# Fitting a nanobody to an AraC effector-binding domain

A lysine on one of the target's helices stands out at this site, with the nanobody's CDR3 loop gathered around it. The target is an AraC effector-binding domain-containing protein from Actinomycetota, possibly just one domain of it.

Target sequence: MQDYEVHEESRIAQVTAVVRSTLAVEEIGPWLKKSYGDIDRVLSERQAGPTGPPFARYRMLGGGRFEIEAGFPTTSPIDPVGDVGPSELPGGQVAVTVHVGPYDAMEPAYKALETWVNEHGGKVGDPWEVYFSDPSTDPAGWRTEIVQPFRPAEPELPAGDGR

Starting nanobody: QVQLVESGGGVVQTGDSLMLSCTVSGHISKRGALGWFRQTPRKQREFVAAIFVSGGSTIYGNSVKGRFTVSRDNAKNMVYLRMNSLKPEDTAVYFCAVDPWVLPSSTPVKNYLYWGQGTQVTVSS

The two are predicted to dock like this:
Amino acid sequence: MQDYEVHEESRIAQVTAVVRSTLAVEEIGPWLKKSYGDIDRVLSERQAGPTGPPFARYRMLGGGRFEIEAGFPTTSPIDPVGDVGPSELPGGQVAVTVHVGPYDAMEPAYKALETWVNEHGGKVGDPWEVYFSDPSTDPAGWRTEIVQPFRPAEPELPAGDGR
Amino acid sequence: QVQLVESGGGVVQTGDSLMLSCTVSGHISKRGALGWFRQTPRKQREFVAAIFVSGGSTIYGNSVKGRFTVSRDNAKNMVYLRMNSLKPEDTAVYFCAVDPWVLPSSTPVKNYLYWGQGTQVTVSS
Repeated sequence: MQDYEVHEESRIAQVTAVVRSTLAVEEIGPWLKKSYGDIDRVLSERQAGPTGPPFARYRMLGGGRFEIEAGFPTTSPIDPVGDVGPSELPGGQVAVTVHVGPYDAMEPAYKALETWVNEHGGKVGDPWEVYFSDPSTDPAGWRTEIVQPFRPAEPELPAGDGR
Repeated sequence: QVQLVESGGGVVQTGDSLMLSCTVSGHISKRGALGWFRQTPRKQREFVAAIFVSGGSTIYGNSVKGRFTVSRDNAKNMVYLRMNSLKPEDTAVYFCAVDPWVLPSSTPVKNYLYWGQGTQVTVSS
């Protein structure tokens, strides 16, 4: 059983190159694989990065559907080509945890993250996953960083406010 | 888009060797993998072998380990499967496949998005 430590970070906004889609959960894996191949090709041709590992940002829509933004960090914004365009991961306060192993076993990591965020404030915006993989190593040891923007709780002000 | 065409199948006898080739058209990321699978009419598709594009690491199914070798010619965008010491149990349609970007997953077949049409290998007693 994997224990999840959650910690807080301050992040600077990160320029990215992405593709977007609205998908059912079972469509996500194949779509990510195709998308990363396409974006990697575009970035290689332009010598524009990537400057870090691939990521996917998720917005839940209900009914098992998600809006997904998948891509890579880049040094500077790229010009659009086909479905690939520039975007940005937001800066600010984030809660972070790391999952080791298959990405289809990450539900406990998200539960730990949600618990921590609720204890320290509230969610702000959509989470993203960063995929660290190394073809020369055992996939069972590969890491996924999960990042949730949040707003820290503010001290409660004294006063019964009718406002 | 990736297209795959297998060749080199045929009828051989127990103990023979055979080499399959797969021509890969299109871009394959350094994070991808190239695999071989096989299938008989009554069974699910079985993983045979794979080679990672970056680093060239290989993995093999238990039933072929020590007998089969997967290799790649990057310049020609070709993947090969050298099959030694063939047995009647190796009789199958062999498929070349591409995983365009390796991600952590528990099911090897679901990782591969592009498939060839297959080439028949028949091993006689």

However plausible they look, all structures and binding effects here are computed, not measured. Numbering runs sequentially along each chain rather than by an antibody scheme.

The lysine is target K33, which starts out in a salt bridge with binder D99. Nearby, binder W101 and L103 lie against target Y36, while CDR1 and CDR2 reach target S133 and P135. Each round applies script-chosen mutations to the parent sequence, the best binder design so far.

## Round 1: P104Y

Q: Binder P104, in CDR3, rests against target P102, Y103 and W142. Could P104Y weaken the interaction?

A: Yes, it is predicted to, and the parent sequence stays. The variant has no reliable pose. Tyrosine may be too bulky here, or the loop may need proline's rigid backbone.

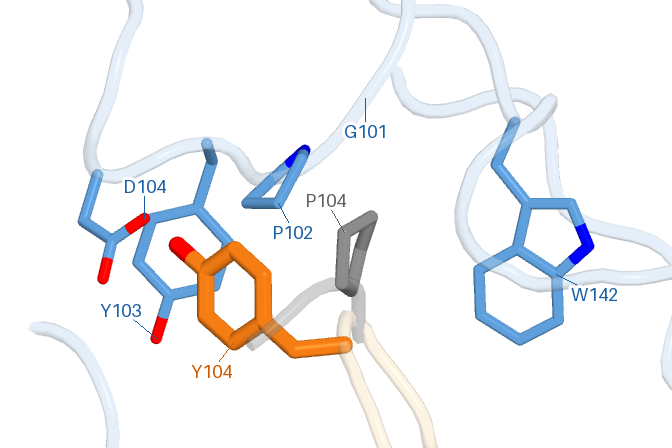
P104Y is overlaid on the earlier pose near target P102, Y103 and W142, with the old side chain gray, the new one orange and target residues blue. Dashes in these pictures mark polar contacts in a single prediction; some don't hold up in repeat predictions, and the text doesn't count them.

## Round 2: L113V

Q: Binder L113, in CDR3, touches target P30 and K33. True or false: L113V would favor binding.

A: True, according to the prediction, and L113V joins the parent sequence. Valine keeps target P30 but leaves K33, while binder R31 gains contact with target P135. A shorter hydrophobic side chain may let the nanobody settle more comfortably against the helix.

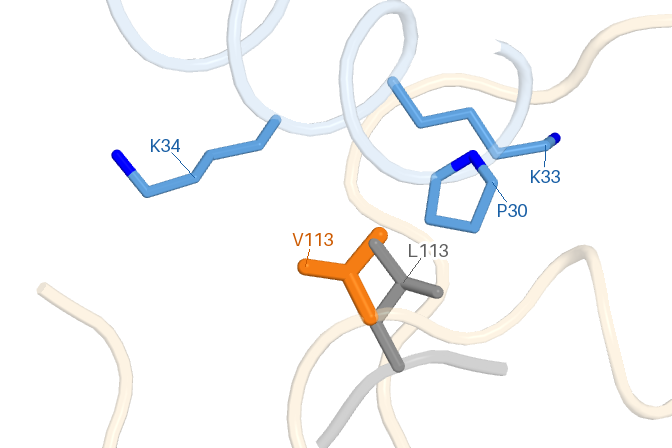
L113V is shown with target P30, K33 and K34.

## Round 3: N111D

Q: Binder N111, in CDR3, lies against target K33. Is the nanobody a worse binder after N111D?

A: No, it is predicted to bind far better, and N111D is carried forward. Aspartate still touches target K33, and the backbone of binder V102 gains a hydrogen bond to target S133. A negative charge beside the lysine, with almost no change in size, probably helps, although no new salt bridge appears.

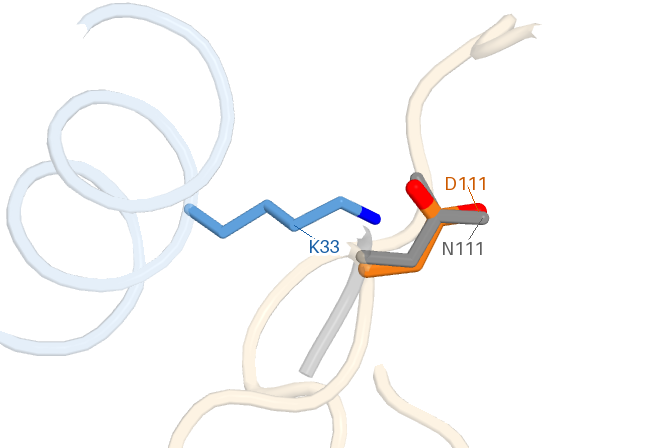
N111D is shown beside target K33.

## Round 4: L103M+V113A

Q: In CDR3, binder L103 sits among target L32, K33, Y36, Y103 and Y131, and binder V113 now touches target K34. With L103M+V113A, would the nanobody hold on more firmly?

A: No, its predicted hold is much less firm, and both mutations are dropped. No dependable pose emerges. Flexible methionine may fit the pocket poorly and alanine may be too small, but their effects cannot be separated.

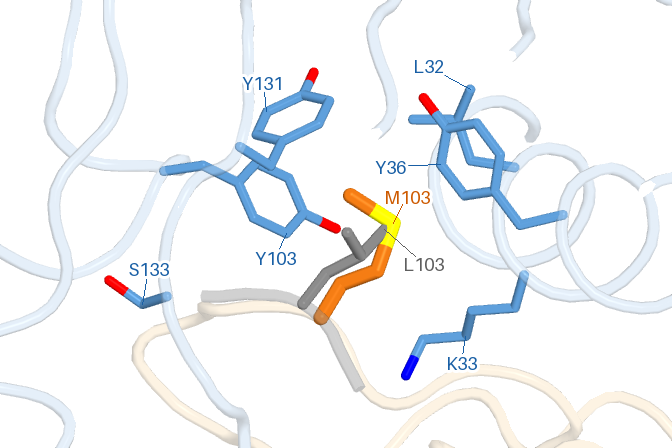
L103M is shown among target L32, K33, Y36, Y103 and Y131.

## Round 5: S29F

Q: Binder S29, in CDR1, only grazes target D40. Tighter or looser binding after S29F?

A: Much looser, as modelled, so serine stays. The variant cannot be placed with confidence. A large nonpolar ring replaces a small polar group, but serine's faint contact does not explain so large a loss.

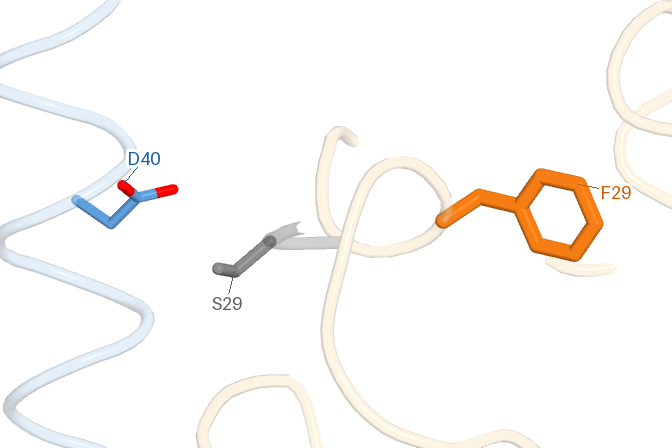
S29F is overlaid on the earlier pose beside target D40.

## Round 6: P104H

Q: Binder P104 now touches target Y103 and W142, with a backbone-to-backbone hydrogen bond to that tyrosine. Would P104H hurt how the nanobody sticks?

A: Yes, it is predicted to hurt badly and is discarded. Histidine touches target P102 and Y103 but not W142. Binder V102 loses target W142 and its bond to S133, meeting P135 instead, while the backbone of binder L103 bonds to target Y103. This rearrangement, together with round 1, suggests that proline holds the loop in shape.

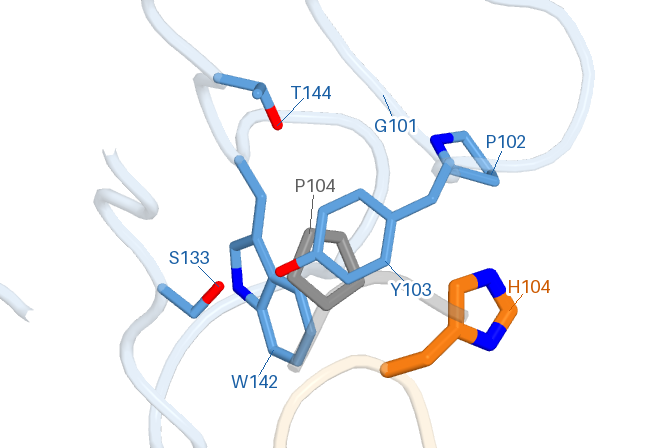
P104H is shown with target P102, Y103, S133 and W142.

## Round 7: S29G

Q: Binder S29 lies just within reach of target D40. Could S29G weaken the interaction?

A: Yes, weaker binding is expected, and the parent sequence stands. Glycine skims target D40 much as serine does, so the contacts offer no explanation. Extra flexibility in CDR1 is one possibility.

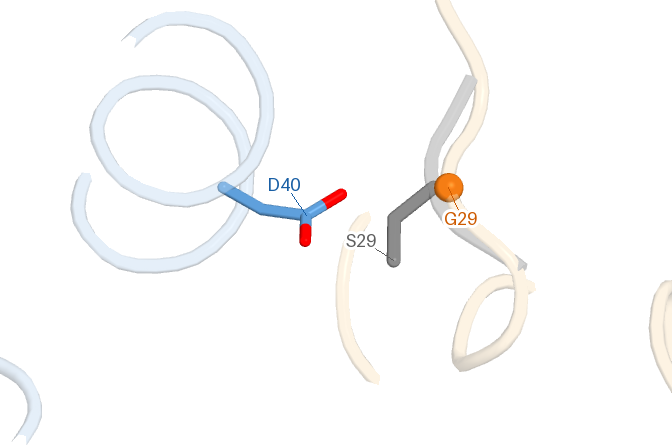
S29G is shown beside target D40.

## Round 8: L103Y

Q: Binder L103 occupies the pocket formed by target L32, K33, Y36, Y103 and Y131. True or false: L103Y would favor binding.

A: False; it is predicted to disfavor binding strongly, and leucine stays. No trustworthy pose is found. A pocket already lined with tyrosines may lack room for another rigid ring and its hydroxyl.

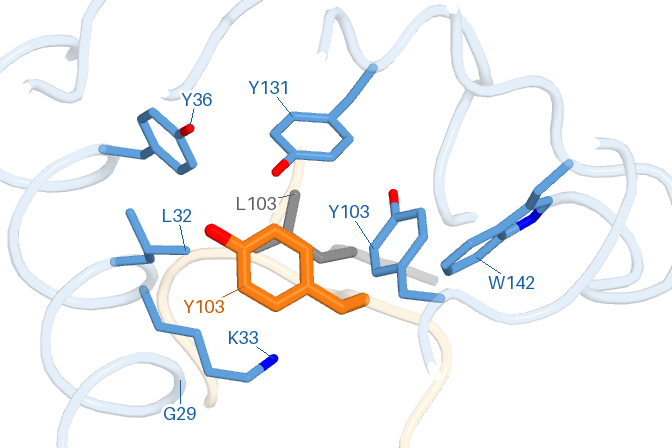
L103Y is shown among target L32, K33, Y36, Y103 and Y131.

## Round 9: S57F+V102Y

Q: Binder S57, in CDR2, brushes target P135. Binder V102, in CDR3, touches target W142 and bonds through its backbone to S133. Is the nanobody a worse binder after S57F+V102Y?

A: No, predicted binding is about the same, and the parent sequence is retained. Binder F57 reaches target T137, D138 and P139, and binder Y102 meets target P139 and W142. Binder F52 and P104 also gain target P139 and G101, respectively.

However, binder H27 loses its hydrogen bond to target D40, binder L103 leaves target L32, and binder R31 trades its bond to the target S133 backbone for another to the same residue. The gains and losses appear to cancel.

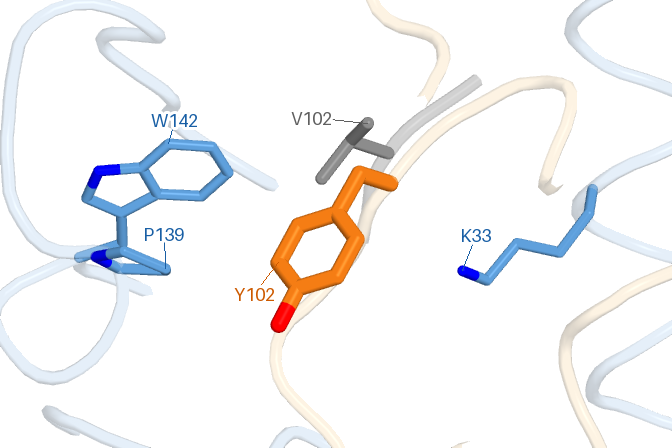
V102Y is shown with target K33, P139 and W142.

## Round 10: S106Y

Q: Binder S106, in CDR3, touches target P102 and hydrogen-bonds to target D104. Given S106Y, would the nanobody grip more firmly?

A: No, the computed grip is far weaker, so serine remains. Tyrosine keeps target P102, which binder P104 now touches too, but the bond to target D104 disappears. The longer side chain probably carries its hydroxyl past that partner.

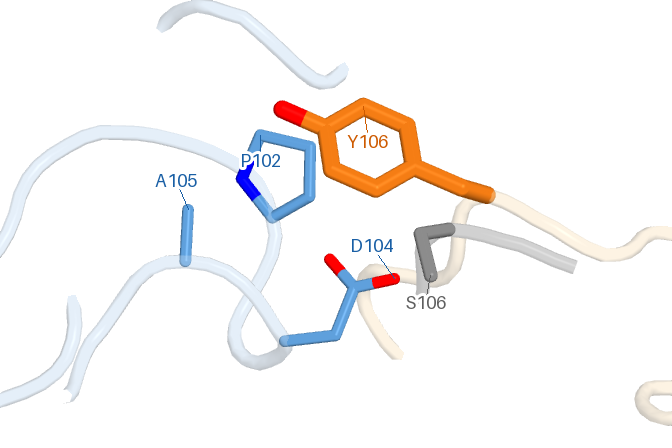
S106Y is shown with target P102, D104 and A105.

## Round 11: P104G+D111N

Q: Binder P104 contacts target Y103 and W142, and binder D111 lies against target K33. Tighter or looser after P104G+D111N?

A: Far looser in the prediction, and neither mutation is kept. The pose is too uncertain to give contacts. D111N undoes the large gain of round 3 and so probably contributes. Glycine may also slacken the loop, though its share is unknown.

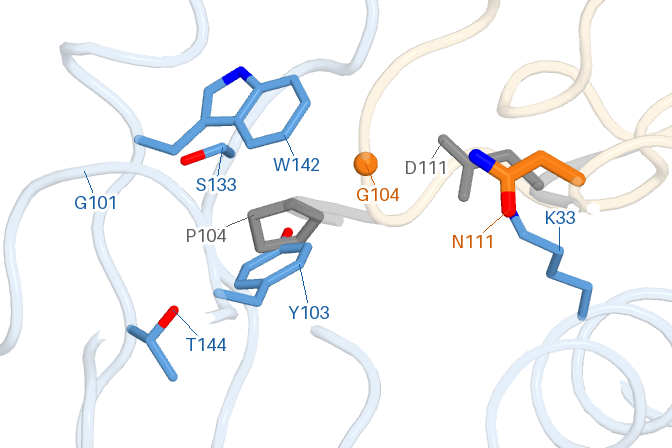
P104G+D111N is shown with target K33, Y103, S133 and W142.

## Round 12: P100V+L103E

Q: In CDR3, binder P100 leans on target K33, and binder L103 fills the tyrosine-lined pocket. Would P100V+L103E hurt binding?

A: Yes, the predicted harm is large, and the parent sequence is unchanged. No convincing pose results. Burying glutamate's charge is likely costly, and removing proline may reshape the loop, but either mutation could be responsible.

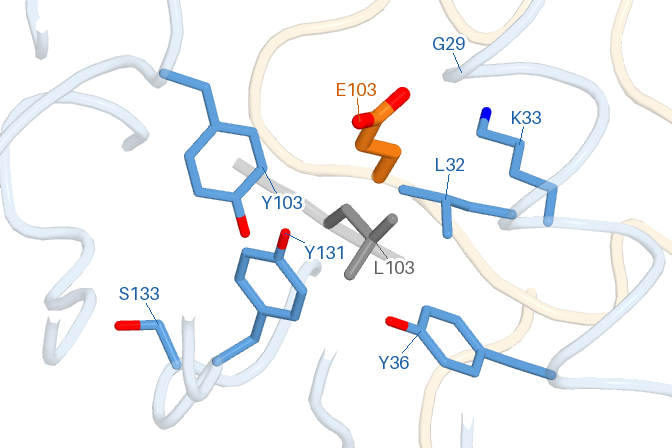
L103E is shown among target L32, K33, Y36, Y103 and Y131.

## Round 13: S29A

Q: Binder S29 makes only glancing contact with target D40. Could S29A weaken the interaction?

A: Yes, it is predicted to weaken it greatly and is set aside. The variant finds no well-defined pose. Alanine removes just a hydroxyl, and the contacts do not explain why it fares worse than glycine.

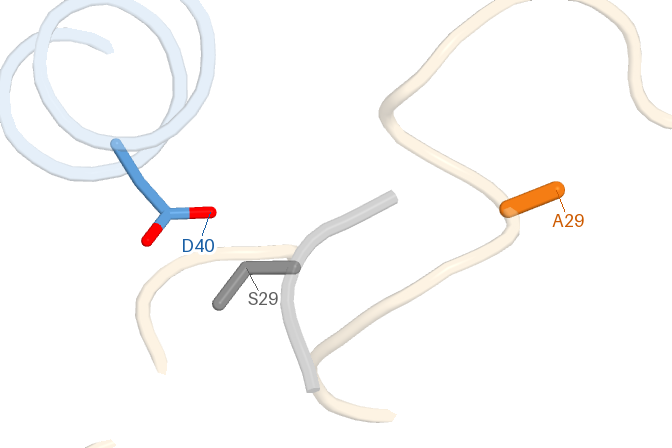
S29A is overlaid on the earlier pose beside target D40.

## Round 14: D99Y

Q: Binder D99, in CDR3, forms a salt bridge with target K33. True or false: D99Y would favor binding.

A: False; modelled binding falls sharply, and aspartate stays. There is no reliable pose to inspect, but neutral tyrosine cannot make a salt bridge. As in round 3, negative charge near the lysine seems valuable.

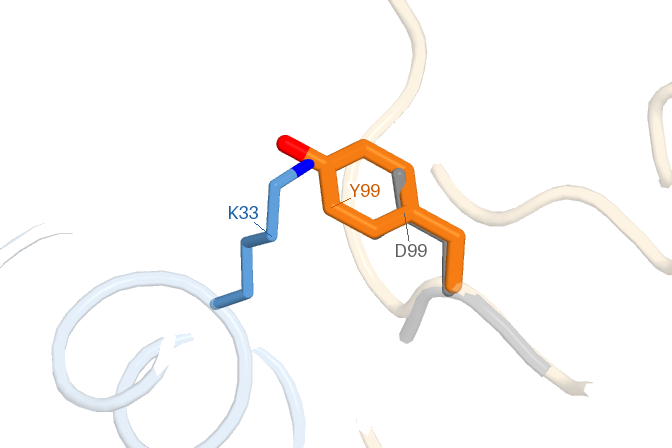
D99Y is overlaid on the earlier pose beside target K33.

## Round 15: W101H

Q: Binder W101, in CDR3, spans target Y36, D40, P54 and F72. Is the nanobody a worse binder after W101H?

A: Yes, it is expected to bind worse, so tryptophan is kept. Histidine retains target Y36 and P54 and bonds through its backbone to K33, but loses D40 and F72. Binder V102 also loses its bond to target S133. The smaller, more polar ring probably underfills this largely hydrophobic patch.

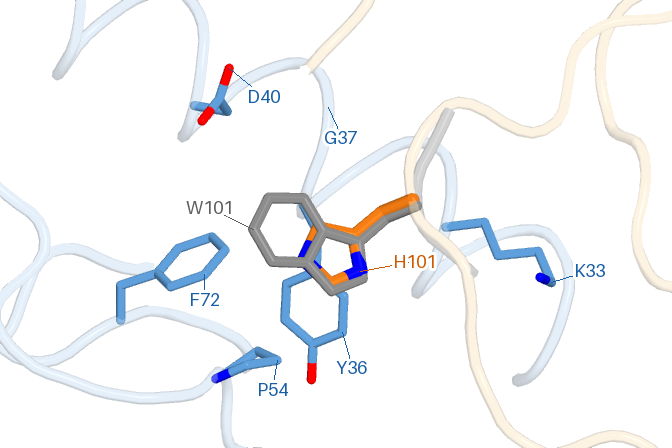
W101H is shown with target K33, Y36, D40, P54 and F72.

## Round 16: S105R

Q: Binder S105, in CDR3, scarcely reaches target P102. With S105R, would the nanobody hold on more firmly?

A: No, much less firmly by prediction, and the mutation is dropped. Arginine lies against target Y103, while the bond from binder V102 to target S133 disappears. Accommodating the long, charged side chain may displace the loop.

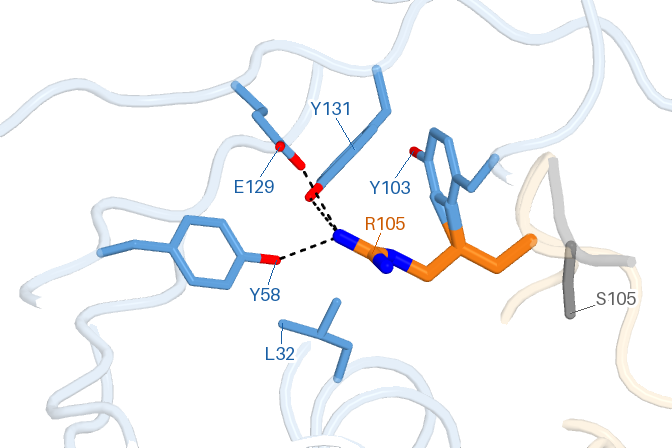
S105R is shown with target L32, Y58, Y103, E129 and Y131.

## Round 17: H27T+S29Y

Q: In CDR1, binder H27 hydrogen-bonds to target D40 and touches target R41, while binder S29 grazes that same aspartate. Tighter or looser after H27T+S29Y?

A: Tighter, as computed, and both mutations enter the parent sequence. Threonine gives up the hydrogen bond and only brushes target R41, while tyrosine settles on target G37. Binder F52 gains target P139, and binder D111 gains target G29.

Glycine leaves an open patch of helix that a ring may usefully cover. Yet phenylalanine alone fares badly in round 5, so tyrosine's hydroxyl or the accompanying H27T may matter. Neither mutation can take sole credit.

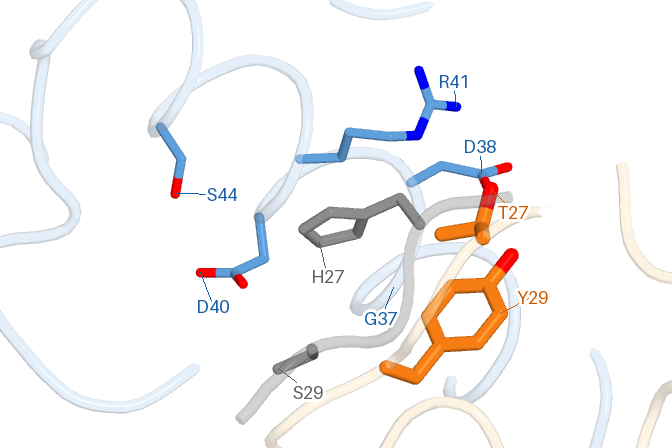
H27T+S29Y is shown with target G37, D40 and R41.

## The resulting design

The best design carries H27T+S29Y+N111D+L113V. It is predicted to bind far better than the starting nanobody, with a confidently modelled interface.

Final sequence: QVQLVESGGGVVQTGDSLMLSCTVSGTIYKRGALGWFRQTPRKQREFVAAIFVSGGSTIYGNSVKGRFTVSRDNAKNMVYLRMNSLKPEDTAVYFCAVDPWVLPSSTPVKDYVYWGQGTQVTVSS

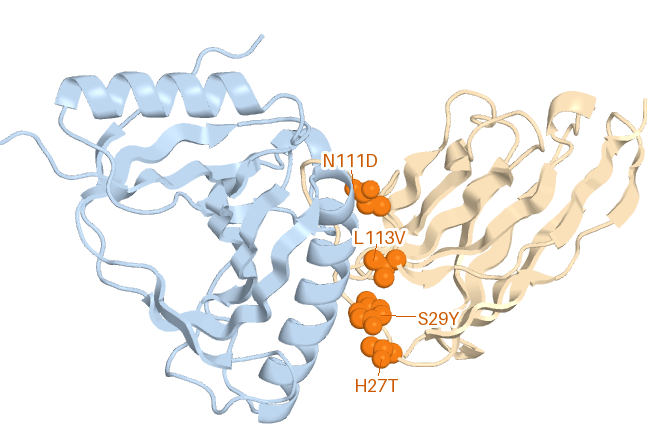
The whole complex shows the target in pale blue and the binder in pale orange, with the side chains of H27T+S29Y+N111D+L113V as orange spheres.

## What this target wants

The predictions favor an interface carried by CDR3, with acidic side chains at binder positions 99 and 111 around target K33. They favor a broad aromatic ring at binder 101 against target Y36, P54 and F72, leucine at binder 103 in the tyrosine-lined pocket, and proline at binder 104 beside target W142. Small serines suit binder 105 and 106, and valine is preferred to leucine at 113.

Around that core, binder R31 and F52 meet the target loop bearing P135, and binder Y29, paired with T27, covers target G37. The backbone bond from binder V102 to target S133 looks worth preserving, since several poorer variants lose it.

The predictions argue against removing negative charge near the lysine, shrinking binder W101, or putting bulky side chains at binder 103 through 106. They also discourage treating a faint contact as a free position: at binder 29, glycine, alanine and phenylalanine each weaken predicted binding.